# Fitting a nanobody to the helices of TnpV

A surface that mixes charged and oily side chains sets a binder two tasks at once. Covering nonpolar groups is usually favorable, but stripping water from the charges beside them is costly unless they find new partners. This largely helical site on the TnpV protein from Bacillota is such a surface, with methionine, isoleucine and valine lying among arginine, lysine and glutamate.

The binder is a nanobody, a single antibody domain whose framework carries the loops CDR1, CDR2 and CDR3. Each trial makes one edit to the best design so far and compares the two. All structures and binding effects here come from computer models, and none is measured. Residues are numbered sequentially along each chain, with no antibody numbering scheme.

Target sequence: MSKIDVSYTEIDGVNIPNIQISNNSEDDRPLGKYGRMAMEYLKEQNPQRYMILKMDGTLMATMHWVQEKAVEKIEHITQQMLKSDPMPNTEDIMEKTRHMNSLRSAAEEIVLNELIYKVR

Starting nanobody: QVQLVESGGGLVQPGGSLRLSCVASGFTNSTFEEYDMGWFRQAPGKEREGLSLILAYGSSWTSYSDSVKGRFTISRDNAKNTVYLQMNSLKPEDTAVYYCVAAEFESDPDDRYWGQGTQVTVSS

This is the structural model for those sequences.
Amino acid sequence: MSKIDVSYTEIDGVNIPNIQISNNSEDDRPLGKYGRMAMEYLKEQNPQRYMILKMDGTLMATMHWVQEKAVEKIEHITQQMLKSDPMPNTEDIMEKTRHMNSLRSAAEEIVLNELIYKVR
Amino acid sequence: QVQLVESGGGLVQPGGSLRLSCVASGFTNSTFEEYDMGWFRQAPGKEREGLSLILAYGSSWTSYSDSVKGRFTISRDNAKNTVYLQMNSLKPEDTAVYYCVAAEFESDPDDRYWGQGTQVTVSS
Repeated sequence: MSKIDVSYTEIDGVNIPNIQISNNSEDDRPLGKYGRMAMEYLKEQNPQRYMILKMDGTLMATMHWVQEKAVEKIEHITQQMLKSDPMPNTEDIMEKTRHMNSLRSAAEEIVLNELIYKVR
Repeated sequence: QVQLVESGGGLVQPGGSLRLSCVASGFTNSTFEEYDMGWFRQAPGKEREGLSLILAYGSSWTSYSDSVKGRFTISRDNAKNTVYLQMNSLKPEDTAVYYCVAAEFESDPDDRYWGQGTQVTVSS
């Protein structure tokens, strides 16, 4: 299992990555799936922290960072899984897609537990 | 609703090249990078044929049917909500309507989105 090497600050039982960056356009773009899930989880489990990040103007940058890290980790785990469970030998493009989707779904579950829902 | 609009088709001589584009829009509770993207084609009187797929989330994995492998290249630009098909060394048997397709990797197969198609004709 790979380990994410980033610095974090634990606040109210939630590990918040130490991010020094924002750019102004980042707040305007829609969150991806994992950023949305992380934001909803934070809002439900620690509404005081959610409001602090919102008032500080760092909420969206933090959620975008979570999105980007989730995607990176899912891709990495999927590639490792392919080594042990390789693509079936078929000409059927849809069967190949179903195989890859099965691996990505398993990788996603790991990342949800490690990055998005793990904070407790 | 997600909408897909293909472009870049046309008439080309054998051995020529074309680049197809497919622009996606209409996302409400999702983003383009969440979708697997692909290209299919259908020649007159033939069944629809899957050509290539590129997976969601940065797309390090691509797949091609044997009929186009080595000649066609799929790619995507998530910042532009666009998927491409670079078609090289075109042959008359590549003449068909080319369709863009999108599907979320966890979705029901009935949730796939299809473009209206763009005609490619390879003729001297």

In the starting model, CDR1 meets the target around Pro30, Lys33 and Arg36. CDR2 lies against several target residues, including Val71, Thr97, Met100 and Arg104, while CDR3 reaches Lys33, Met94, Asn101 and Arg104.

## Trial 1: N29G

Asn29 in CDR1 hydrogen-bonds through its backbone to target Arg36, and glycine removes its side chain. The N29G variant's affinity is estimated to be close to that of the starting design.

Gly29 makes the same bond, which probably explains why the side chain is dispensable. The starting design remains the best so far.

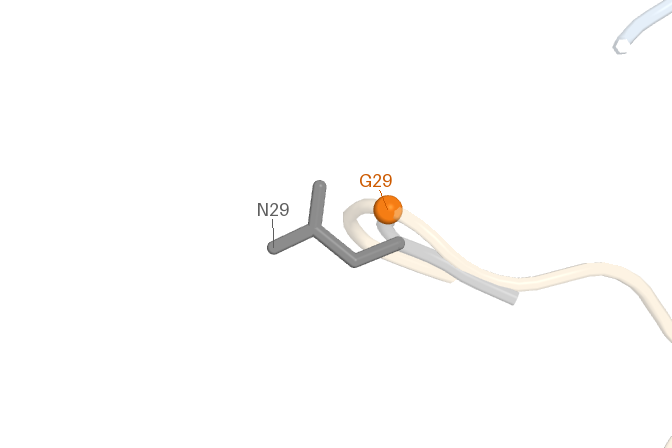
N29G, with no target residue near enough to draw; close-ups show the old side chain in gray, the new in orange and target residues in blue. These views use one predicted model apiece and draw its polar contacts as dashes; the text goes by what most predictions agree on, which may be fewer bonds.

## Trial 2: G58L

Gly58 in CDR2 has no consistent contact with the target, and leucine gives it a branched, nonpolar side chain. Here is what G58L does in the model: it raises affinity.

Leu58 rests against target Glu75, Thr78 and Arg104. Hydrogen bonds also appear from the binder's Ala56 backbone to target Arg104 and from binder Glu106 to target Ser105. Even charged and polar side chains have hydrocarbon portions, and leucine plausibly covers these. G58L is carried forward.

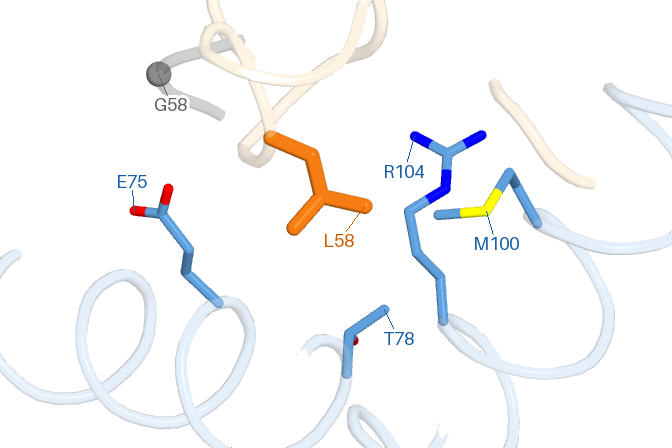
G58L beside target Glu75, Thr78, Met100 and Arg104, with the old binder laid onto the new pose.

## Trial 3: L58N

Asparagine, similar in size but polar, replaces the binder's Leu58 against target Glu75, Thr78 and Arg104. In the L58N variant, recognition of the target is predicted to be poorer.

Asn58 finds no lasting partner, and both hydrogen bonds that arrived with leucine disappear. Size alone seems insufficient here, perhaps because an amide prefers to stay in water. Leu58 stays.

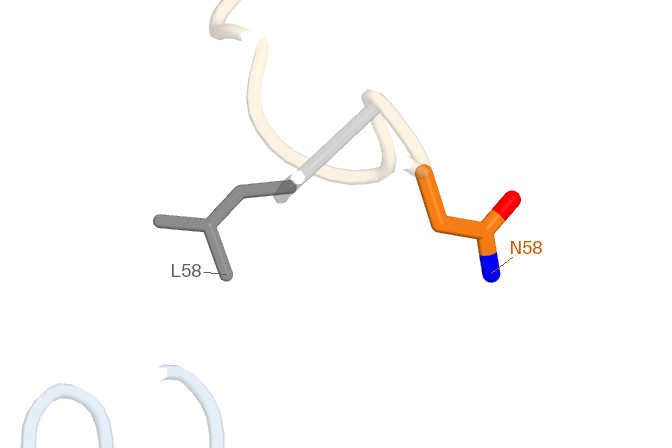
L58N, with the old binder laid onto the new pose and no target residue near enough to draw.

## Trial 4: L58D

Aspartate puts a negative charge where the binder's Leu58 meets target Glu75, Thr78 and Arg104. The L58D variant is predicted to bind far worse.

The model yields no reliable arrangement of the complex, so there are no new contacts to read. Arg104 might look like a partner for an acid, but repulsion from Glu75 and the cost of dehydrating a charge may outweigh that attraction. The edit is dropped.

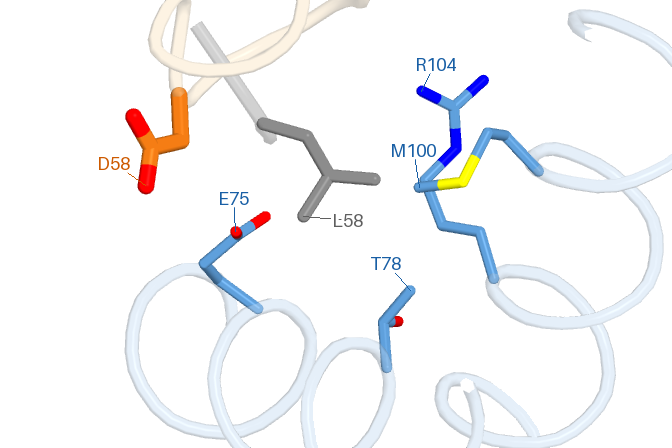
L58D with target Glu75, Thr78, Met100 and Arg104.

## Trial 5: W61I

Trp61 in CDR2, which lies against target Met87 and Met100, becomes the smaller isoleucine. Placed in the best design so far, W61I shifts computed binding very unfavorably.

Ile61 keeps Met100 and touches target Gln79 but loses Met87. The bond from the binder's Asn29 backbone to target Arg36 also goes. Tryptophan's broad ring probably spans the methionines in a way isoleucine cannot, and Trp61 is retained.

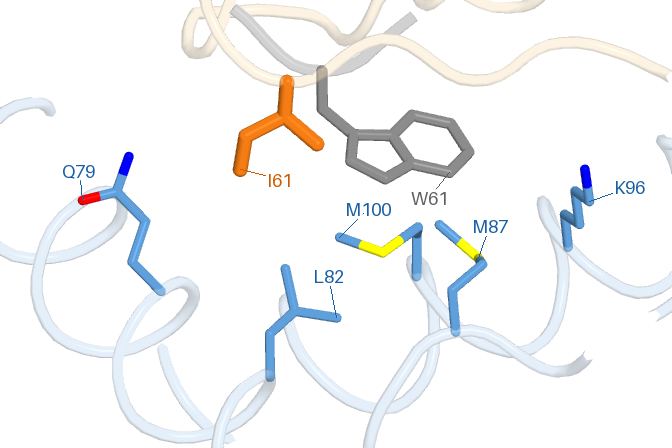
W61I with target Gln79, Leu82, Met87, Lys96 and Met100.

## Trial 6: A56D

Ala56 in CDR2, whose backbone hydrogen-bonds to target Arg104, becomes aspartate. The variant's affinity is estimated to be far lower than that of the best design so far.

Its placement on the target is uncertain. One possibility is that a backbone this close to the target leaves little room for a larger, charged side chain. Ala56 stays.

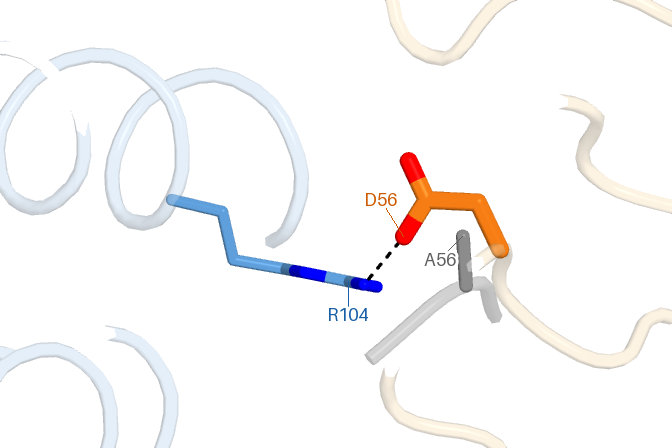
A56D with target Arg104.

## Trial 7: E34W

Glu34 in CDR1 leans on target Lys33 and forms a salt bridge, a pairing of opposite charges, with Arg36. Tryptophan substitutes a large neutral ring. In the model, E34W sharply lowers affinity.

No dependable complex emerges. The edit removes an acid from a positive patch and adds bulk, and either could be responsible. Glu34 is kept.

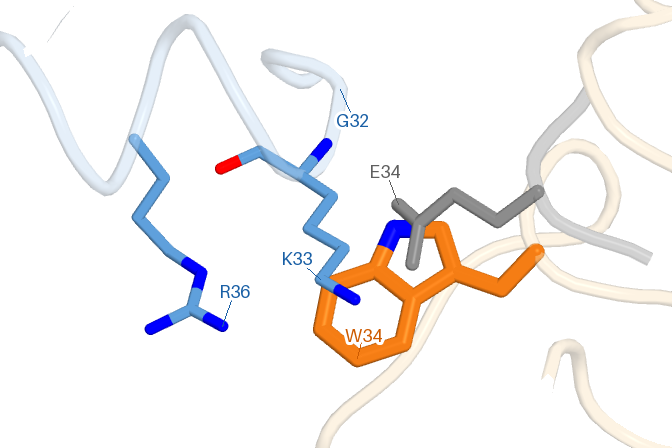
E34W with target Gly32, Lys33 and Arg36.

## Trial 8: L58H

Histidine brings a flat, polar ring to the spot where the binder's Leu58 contacts target Glu75, Thr78 and Arg104. In the L58H variant, modelled recognition of the target is poorer.

His58 holds only Glu75. The hydrogen bonds gained with leucine are lost, as is one from binder Glu33 to target Gln67. The ring seems a poorer match for this surface than leucine's nonpolar branches, and the edit is set aside.

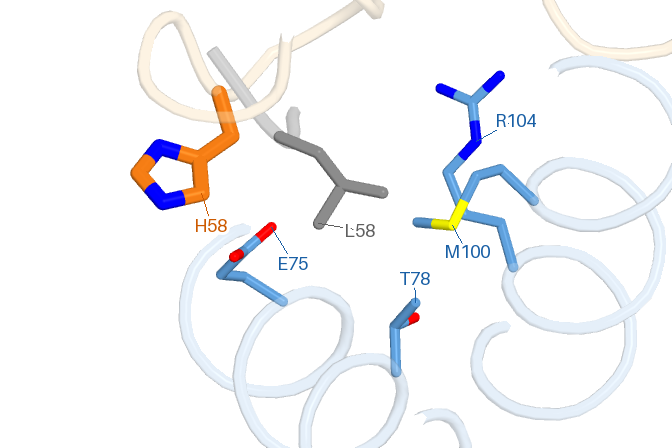
L58H with target Glu75, Thr78, Met100 and Arg104.

## Trial 9: L58K

Lysine, long and positively charged, takes the place of the binder's Leu58 among target Glu75, Thr78 and Arg104. The L58K variant is expected to bind far worse.

Lys58 only grazes target Val71 and Glu75, and binder Lys69 now sits near the like charge of target Lys96. Together with L58D, this suggests that a site flanked by both an acid and a base welcomes neither charge. Leu58 stays.

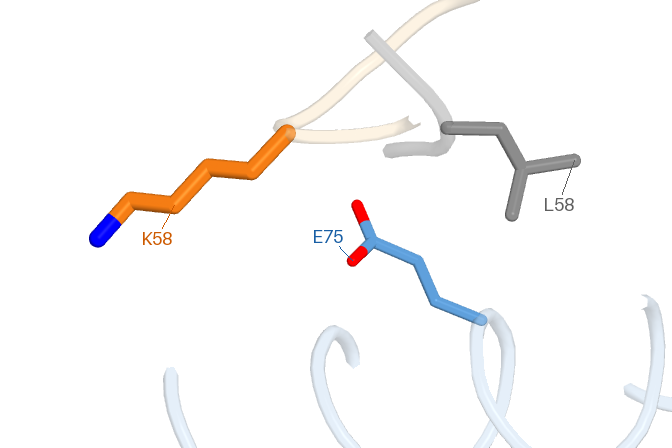
L58K beside target Glu75, with the old binder laid onto the new pose.

## Trial 10: L58T

Threonine offers a shorter branch and a hydroxyl where the binder's Leu58 touches target Glu75, Thr78 and Arg104. Placed in the best design so far, L58T shifts predicted binding unfavorably.

Thr58 contacts Glu75 alone. Binder Thr31 also leaves target Pro30, and binder Glu106 loses its bond to target Ser105. Threonine probably lacks leucine's combination of reach and nonpolar surface, and it is not adopted.

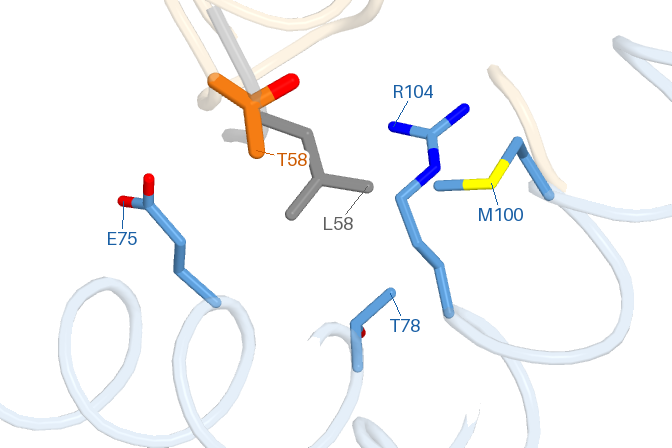
L58T with target Glu75, Thr78, Met100 and Arg104.

## Trial 11: D36S

Asp36 in CDR1 forms a salt bridge with target Arg104, and serine makes the position smaller and neutral. The D36S variant's affinity is estimated to be close to that of the best design so far.

Ser36 makes only slight contact with Arg104, while binder Tyr57 settles against that arginine. This may compensate, or the salt bridge may contribute little once dehydration is paid for. With no clear gain, Asp36 remains.

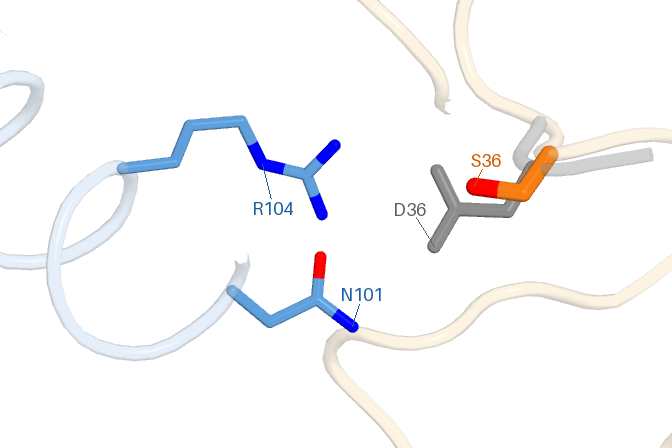
D36S with target Asn101 and Arg104.

## Trial 12: L55G

Leu55 in CDR2 sits against target Met100 and Arg104, and glycine deletes its side chain. Here is the predicted effect of L55G: it greatly lowers affinity.

The model cannot place this variant with confidence. Losing leucine likely leaves a gap over Met100, and glycine may also loosen the loop. The edit is dropped.

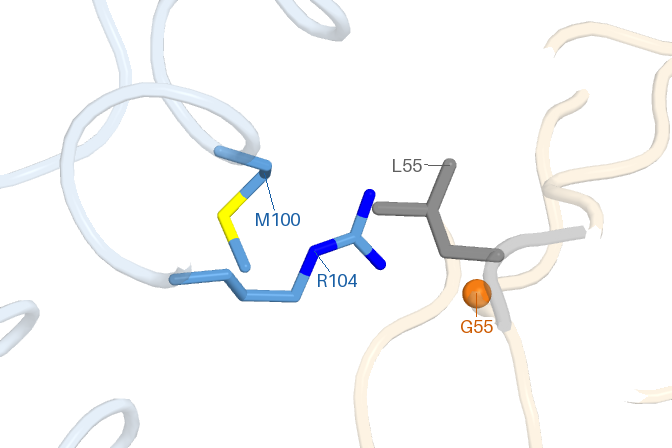
L55G with target Met100 and Arg104.

## Trial 13: L55D

The same binder leucine, next to target Met100 and Arg104, now becomes aspartate. In the L55D variant, computed recognition of the target is far poorer.

Again no trustworthy arrangement results. Both edits at this position remove nonpolar surface, which suggests that a possible charge pair with Arg104 cannot replace leucine's packing. Leu55 stays.

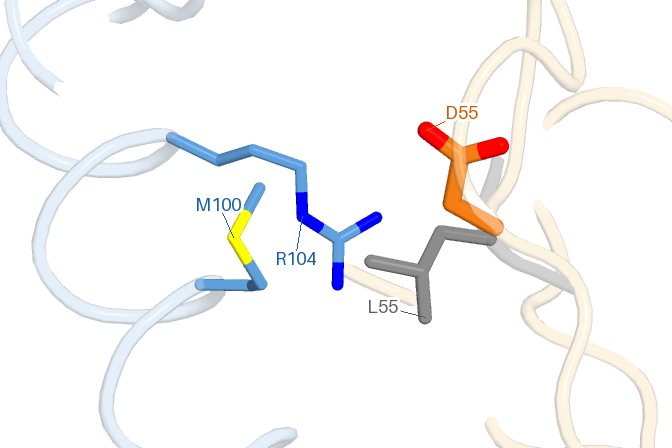
L55D beside target Met100 and Arg104, with the variant laid onto the earlier design's pose.

## Trial 14: D36Y

Tyrosine replaces the binder's Asp36, the salt-bridge partner of target Arg104. The D36Y variant is predicted to bind worse.

Tyr36 merely brushes target Met94 and Asn101. Some packing is gained elsewhere, but binder Glu33 and Ala56 lose their hydrogen bonds to target Gln67 and Arg104, respectively. Since serine removes the charge without evident cost, tyrosine's bulk is the likelier problem. Asp36 is kept.

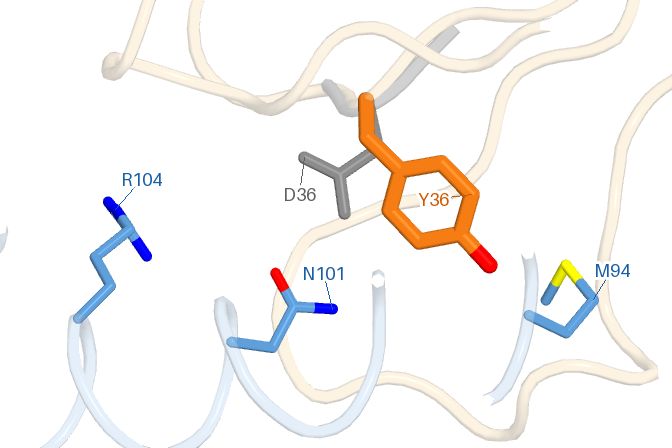
D36Y with target Met94, Asn101 and Arg104.

## Trial 15: F105D

Phe105 in CDR3 lies against target Arg104 and Glu108, and its backbone hydrogen-bonds to Asn101. Aspartate trades the ring for a small acid. Placed in the best design so far, F105D shifts predicted binding very favorably.

Asp105 has only a light contact with Asn101, which does not explain so large a gain. Elsewhere, binder Ser59 gains hydrogen bonds to target Glu75, and binder Leu53 meets target Thr97. Binder Glu106 loses its bond to target Ser105 but escapes the like charge of Glu108. Removing the ring may let the nanobody seat itself better overall. F105D is carried forward with G58L.

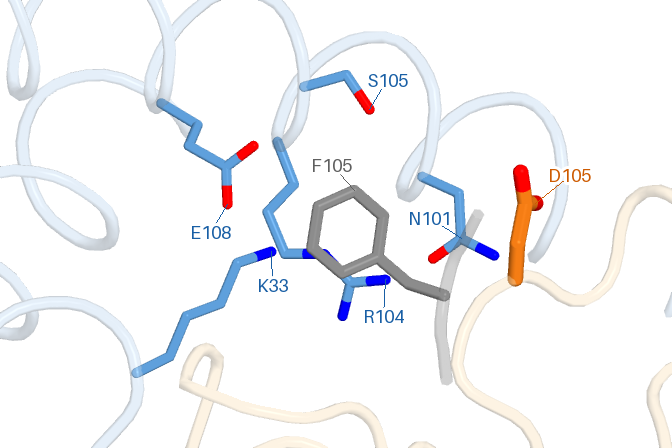
F105D with target Lys33, Asn101, Arg104, Ser105 and Glu108.

## Trial 16: E34Y

The binder's Glu34, still paired with target Arg36, becomes tyrosine. The E34Y variant's affinity is estimated to be far lower than that of the best design so far.

As with tryptophan, the model settles on no convincing complex. Both replacements are large and neutral, so they cannot distinguish a need for the salt bridge from a lack of space. Glu34 stays.

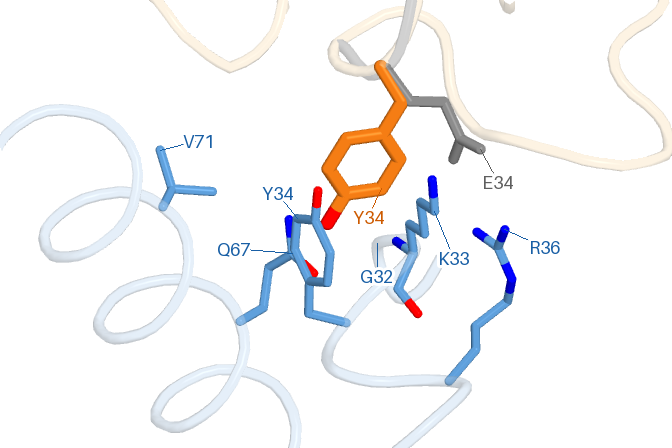
E34Y beside target Gly32, Lys33, Tyr34, Arg36, Gln67 and Val71, with the variant laid onto the earlier design's pose.

## Trial 17: L53T

Leu53 in CDR2 now rests on target Met94 and Thr97, and threonine makes it shorter and more polar. In the model, L53T lowers affinity.

Thr53 hydrogen-bonds to Thr97 but gives up Met94, while binder Trp61 picks up target Leu82. The new bond apparently does not repay the lost nonpolar packing. Leu53 is retained.

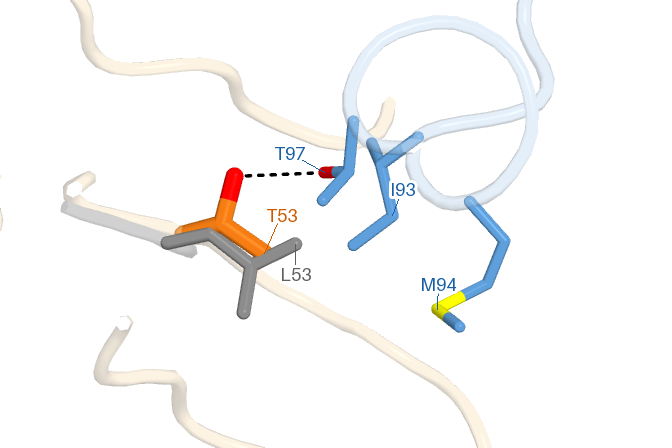
L53T with target Ile93, Met94 and Thr97.

## Trial 18: E106I

Glu106 in CDR3, which now lies against target Thr97, becomes the nonpolar isoleucine. In the E106I variant, recognition of the target is predicted to be better.

Ile106 only skims target Met94, Thr97 and Asn101. However, framework Phe40 gains contact with Met94, and the binder's Leu55 and Trp61 both reach Thr97. Removing a charge may allow closer packing along this uncharged stretch of helix. E106I is carried forward.

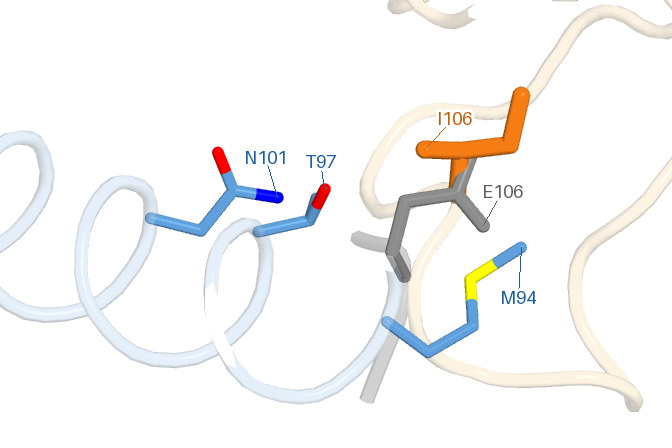
E106I with target Met94, Thr97 and Asn101.

## The design with G58L+F105D+E106I

The best design overall carries G58L+F105D+E106I. It is predicted to bind far better than the start, and its interface is modelled with confidence.

Final nanobody: QVQLVESGGGLVQPGGSLRLSCVASGFTNSTFEEYDMGWFRQAPGKEREGLSLILAYLSSWTSYSDSVKGRFTISRDNAKNTVYLQMNSLKPEDTAVYYCVAAEDISDPDDRYWGQGTQVTVSS

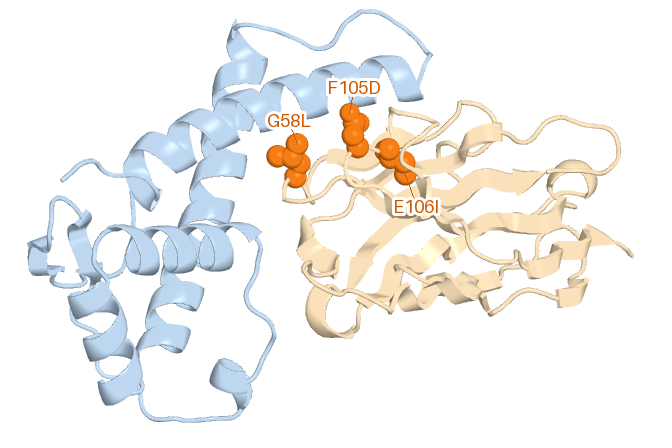
The whole final complex, with the target pale blue, the binder pale orange and the side chains of G58L+F105D+E106I as orange spheres.

## What this target wants from a binder

The predictions favor a nonpolar core in CDR2. Leu53 covers target Ile93, Met94 and Thr97, and Leu55 covers Thr97 and Met100. Leu58 fits among target Glu75, Thr78, Met100 and Arg104, while the broad ring of Trp61 spans target Met87 and Met100. Around this core, they favor keeping the binder's Ala56 over an acid, and its Glu34 opposite target Arg36.

In CDR3, the models prefer aspartate to phenylalanine at position 105, where it ends up hydrogen-bonded to target Asn101, and isoleucine to glutamate at 106. Both may act largely through contacts elsewhere. Binder position 29 tolerates glycine, and 36 tolerates serine.

The predictions argue against aromatic rings at binder positions 34 and 36, smaller side chains at 53, 55 and 61, and polar or charged ones at 58. A nearby target charge is not reason enough to add its opposite: aspartate at 55, 56 or 58, each beside target Arg104, is predicted to weaken binding greatly.